Side-chain changes in a minibinder against a Paenibacillus RloB domain-containing protein

A helical phenylalanine, met by both aromatic and polar binder side chains, marked the binding site on the target, an RloB domain-containing protein from Paenibacillus. All structures and outcomes described here were computed from models of the complex, and none was measured.

Target sequence: MTNTEGKQIKYHLGYSNLTFELWMVLHKEDCNAHVEHRSLYLRNINSAFDEDFTELKTYKQEGNFKRILRKLTLNDVKEAIRRANRIMQRHEENGVRPHEYRGFKYIRENPSLTVHESVAMILQDCGLL

Starting binder sequence: MEEELEELLALLPNASPEVKQKIKKRIFQFFKMAEEFEKYIKDDDDDDDDDDGKQFIRFVIQLLKLIAAKNR

That phenylalanine was target F20. The 72-residue binder laid its third helix across it and over a hydrophobic surface that included target F65, L69 and V77. The binder's second helix ran from target D125 past V115 to F104. Each round made two changes to the parent sequence, meaning the best design up to that point.

Round 1. R58K with K70E was predicted to be harmless but no help, so the parent sequence stayed. In the third helix, binder K58 still lay against target E62 and F65 but lacked arginine's salt bridge to E62. Binder E70 kept target L74 and lost L128. The salt bridge therefore seemed dispensable.

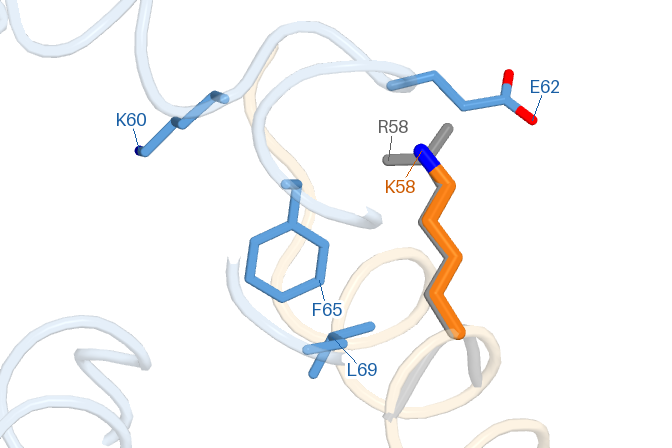
R58K beside target E62 and F65, with the old side chain gray, the new one orange and target residues blue. Each close-up shows one of several predicted models, with close polar atoms joined by dashes; the description keeps to bonds found in a majority of the models.

Round 2. F37Y and Q55E left the modelled interaction about as strong as before and were not kept. In the second helix, the new hydroxyl of binder Y37 hydrogen-bonded to the backbone of target G14, while its ring kept L18 but left F104 and Y106. Binder E55 gained a salt bridge to target K60 but sat near the like-charged E21. Gains and losses may have cancelled.

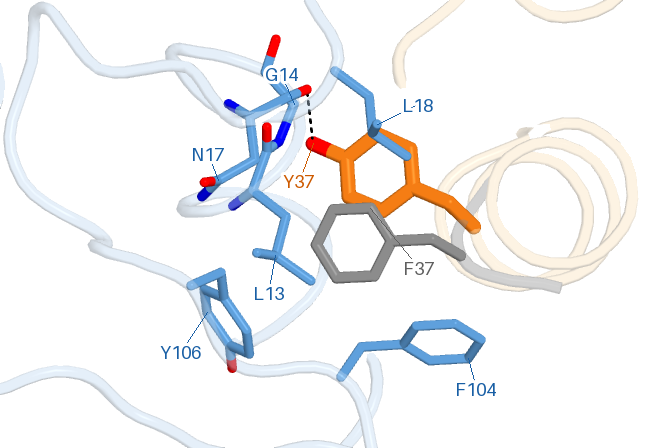
F37Y among target G14, L18, F104 and Y106.

Round 3. The predicted effect of R58K with L66E was neutral, and neither was retained. The salt bridge to target E62 again disappeared. Binder L66 had rested on target T73 and L74, whereas glutamate only grazed L72 and L74, suggesting that this packing late in the third helix mattered little.

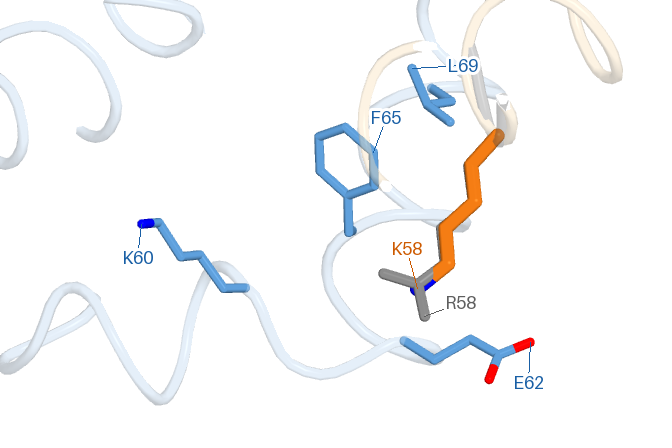
R58K near target E62, F65 and L69.

Round 4. F56L and R58A were predicted neither to stabilize nor to destabilize the complex, and were set aside. Binder L56 held target F20 but no longer reached V115, and binder A58 retained only target F65. New contacts elsewhere, including a salt bridge from binder K22 to target D125, may have made up for the smaller side chains.

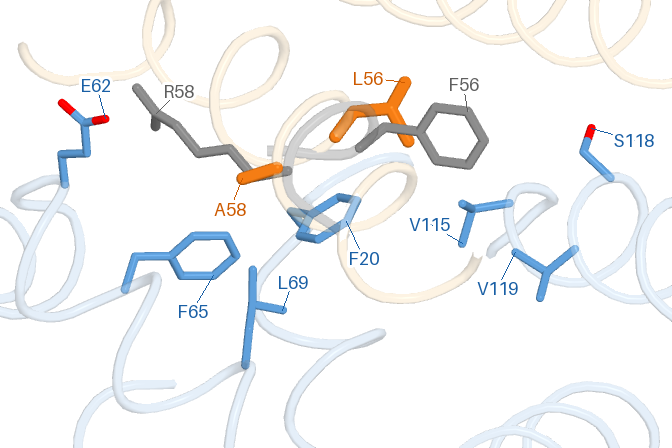
F56L and R58A with target F20, E62, F65 and V115.

Round 5. F59W with L63N was predicted to destabilize the complex severely and was rejected. Binder F59 had occupied a pocket lined by target F20, W23, H27, L69, L72, V77 and V119, while binder L63, a turn along, also touched V77. The variant could not be placed reliably, so its contacts were unknown. An oversized ring, a polar amide on a hydrophobic surface, or both could have been responsible.

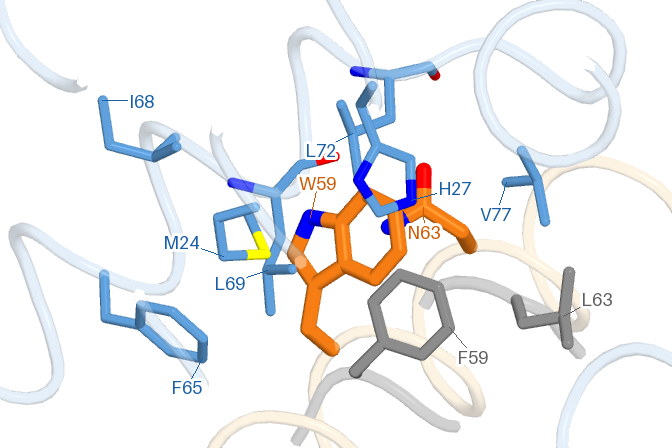
F59W and L63N, overlaid on the earlier design's pose, near target H27, L69, L72 and V77.

Round 6. D47E and V60L made no appreciable predicted difference and were dropped. Binder position 47, in the acidic loop, had no lasting contact with either side chain, and position 60 only brushed target I122 before and after. Conservative changes at such marginal positions plausibly had little to alter.

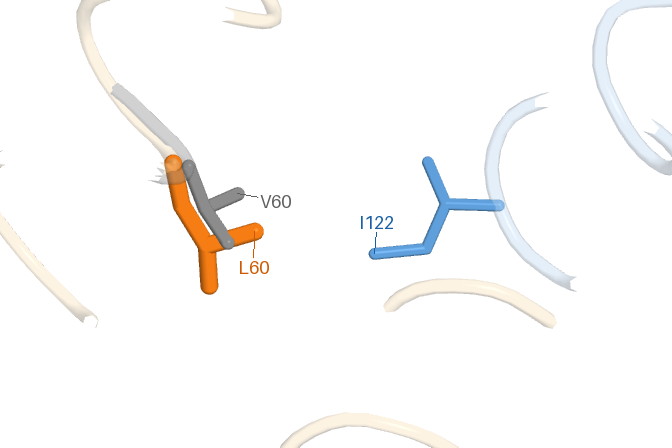
V60L beside target I122.

Round 7. D52A with Q55N was predicted to be harmless, though it did not displace the parent sequence. Alanine gave up binder D52's salt bridge to target R38 and hydrogen bond to the F20 backbone, but also removed a negative charge near target E21, perhaps an even trade. The shorter binder N55 still reached target F20 and F65.

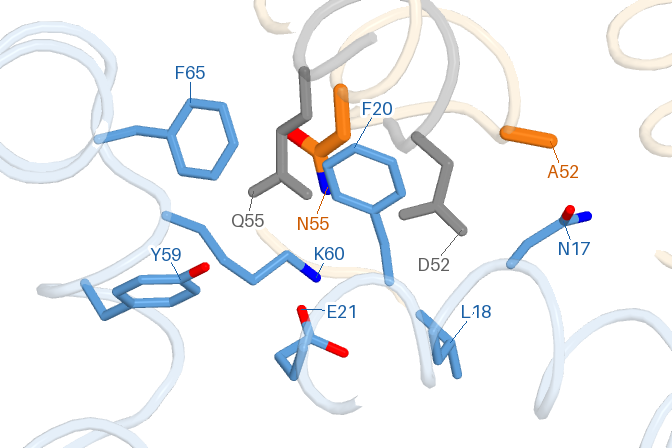
D52A and Q55N near target F20, E21 and F65.

Round 8. With R26K and F30H, the modelled interaction held steady, and the parent sequence stood. Binder K26 preserved the contact with target M121 and the salt bridge to D125, as expected of another long, positive side chain. Binder H30 kept phenylalanine's contact with target V115 and added a hydrogen bond to S118, without evident net benefit.

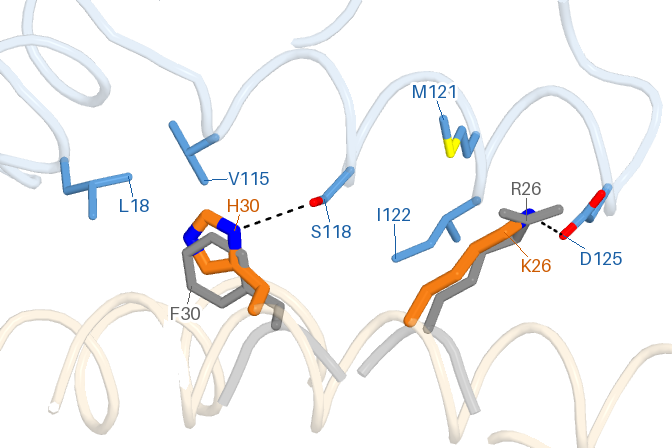
R26K and F30H facing target V115, S118, M121 and D125.

Round 9. F59N and L66F had no net predicted effect and were not adopted. Binder N59 touched only target F20 and F65, giving up most of the pocket, while binder F66 traded target T73 and L74 for K66, L69 and R70. The binder shifted and gained contacts with target I122 and C126, which may have compensated for the missing ring at 59.

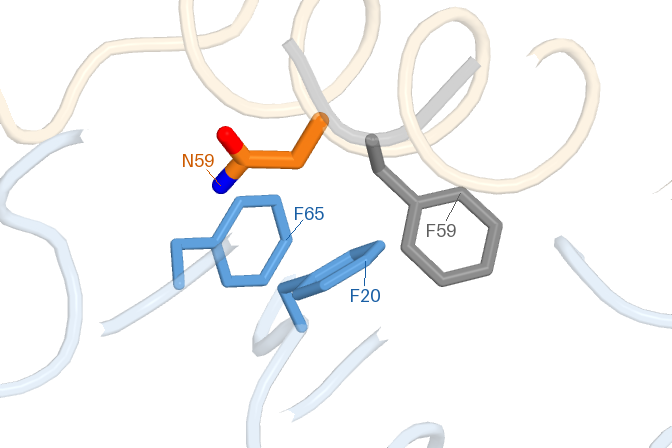
F59N beside target F20 and F65, with the old binder overlaid on the new pose.

Round 10. F30W with I41F was predicted to be neither helpful nor harmful, and was discarded. Binder W30 met only target V115, as phenylalanine had. In the loop, binder F41 added target K10 and G14 to the existing L13 contact. Extra aromatic bulk apparently offered little at these positions.

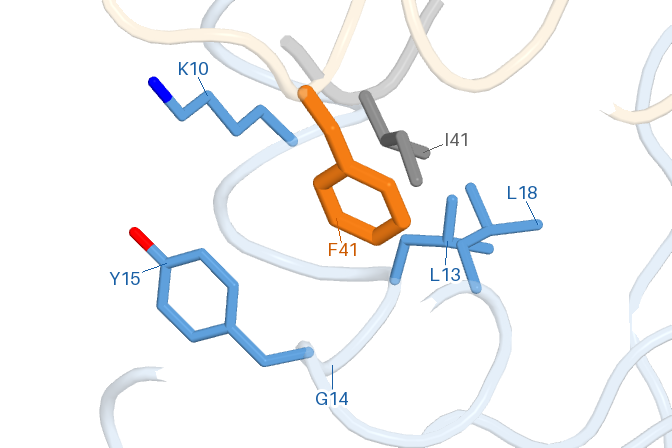
I41F against target K10, L13 and G14.

Round 11. F30Q and Q62R were predicted to stabilize the complex, and both entered the parent sequence. Binder Q30 kept target V115 while packing against and hydrogen-bonding to S118. Binder R62 stayed on target L69 and added a hydrogen bond to its backbone. Each change thus added a polar bond without sacrificing packing. Neither was tested alone, and histidine had reached S118 without gain in round 8, so that bond could not simply be credited.

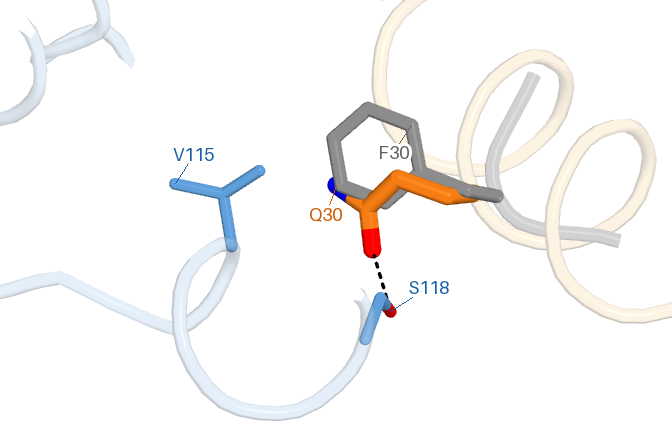
F30Q beside target V115 and S118.

Round 12. The predicted effect of V19D with K25F was negative, and the pair was rejected. Binder V19 had leaned on target D125, which aspartate scarcely reached. Binder position 25 made no persistent contact in either form. Lost packing and repulsion between the carboxylates were the likelier causes, although V19D was not isolated.

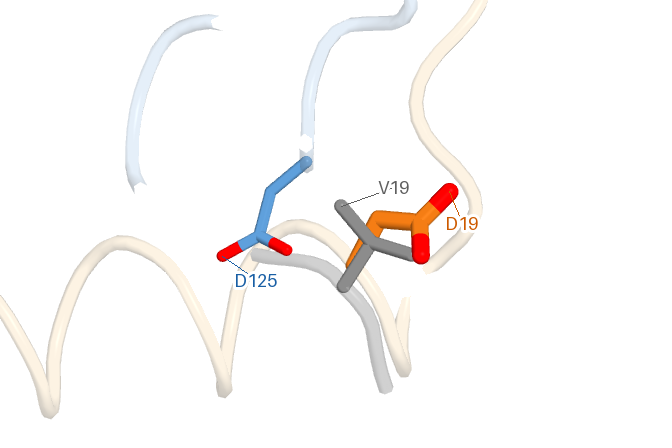
V19D beside target D125.

Round 13. D51E and L63Q made the modelled interaction much weaker and were not kept. Binder position 51 lost only a glancing contact with target K60, but binder Q63 left target V77 and merely skimmed L74. Binder R62 also lost its backbone hydrogen bond, E36 its salt bridge to target R102, and I67 its contact with target L123. Together with round 5, this suggested that position 63 needed a nonpolar side chain.

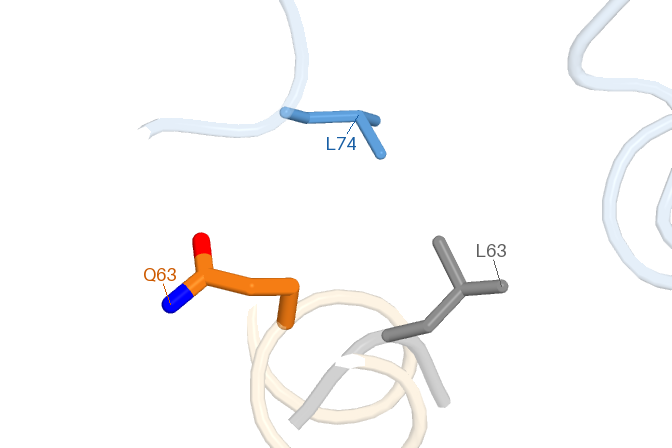
L63Q near target L74, with the old binder overlaid on the new pose.

Round 14. I23L with Q30N was predicted to be harmful, so the parent sequence remained. Binder L23 touched target I122 and D125, just as isoleucine had. Binder N30, a methylene shorter than glutamine, kept the hydrogen bond to target S118 but lost its packing on V115 and S118. Reach therefore appeared to matter at 30, though a cost from I23L could not be excluded.

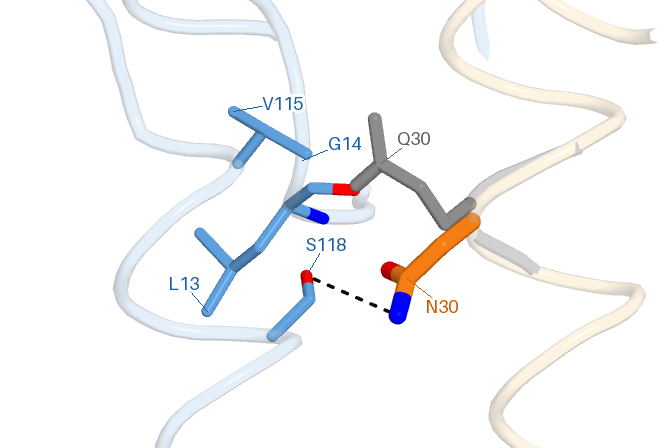
Q30N near target V115 and S118.

Round 15. F37Y and D52N were predicted to destabilize the complex and were dropped. Binder F37, which in this parent sequence lay on target strand residues Y101, F104 and Y106, moved as tyrosine to G14 and L18. Binder N52 exchanged target F20 and the R38 salt bridge for L18. Similar losses had been tolerated separately in rounds 2 and 7, so their combination or the altered parent sequence may have made the difference.

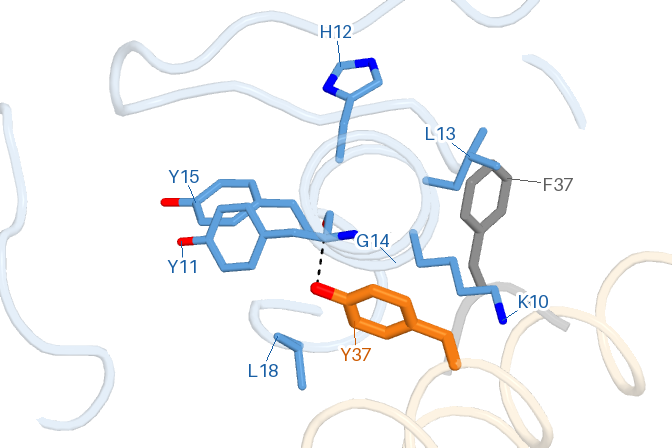
F37Y near target L13, G14 and L18.

Round 16. With A34M and R58W, the modelled interaction grew stronger, and both were carried forward. Binder A34 had made no steady contact, whereas the longer, flexible methionine reached target F20. Binder W58 gave up the salt bridge to target E62 but spread its broad ring over E62, F65 and K66. Added nonpolar packing from either or both probably outweighed this loss and that of the bridge between binder E36 and target R102.

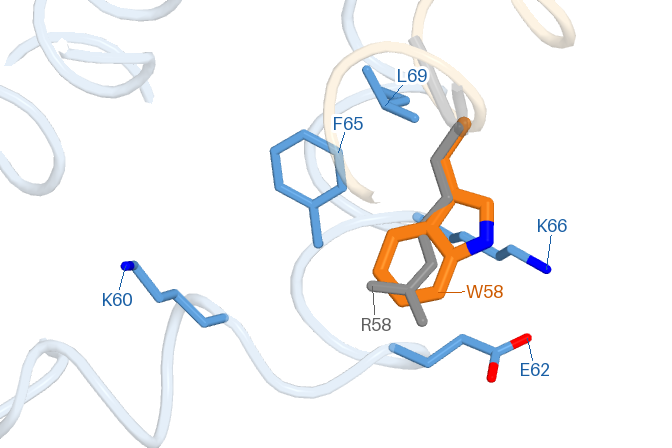
R58W against target E62, F65 and K66.

The best design overall carried F30Q, A34M, R58W and Q62R. Its interface was modelled with confidence, and its predicted interaction was far stronger than that of the starting binder.

Final binder sequence: MEEELEELLALLPNASPEVKQKIKKRIFQQFKMMEEFEKYIKDDDDDDDDDDGKQFIWFVIRLLKLIAAKNR

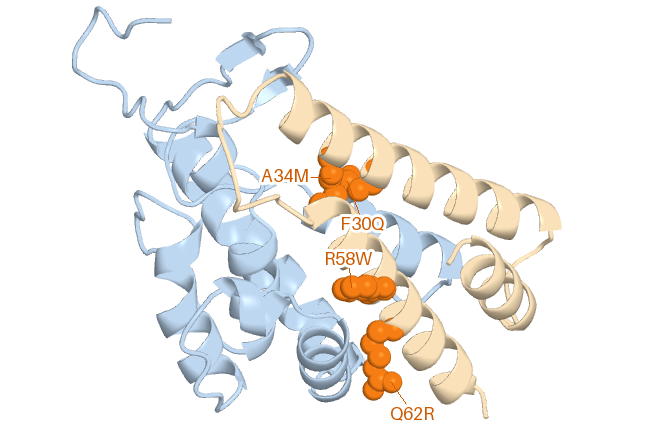
The final complex, with the target pale blue, the binder pale orange and side chains that differ from the start as orange spheres.

Against this target, the predictions favored a hydrophobic face on the binder's third helix: L63 on target V77, F59 in the pocket containing target W23, and I67 against target L123, C126 and L128. Binder F59 was replaced without cost only alongside L66F and a shifted pose. Around this core they favored, as pairs, binder M34 and W58 for packing on target F20 and F65, and binder Q30 and R62 for packing combined with hydrogen bonds at target S118 and L69. Binder F37 on the target's aromatic strand residues and positive charges at binder 22 and 26, facing target D125, completed the interface, while the salt bridge to target E62 appeared optional. The predictions argued most strongly against polar residues at binder 63, and also against an acid at 19, a shortened amide at 30, and F37Y combined with D52N, although each inference rested on paired changes.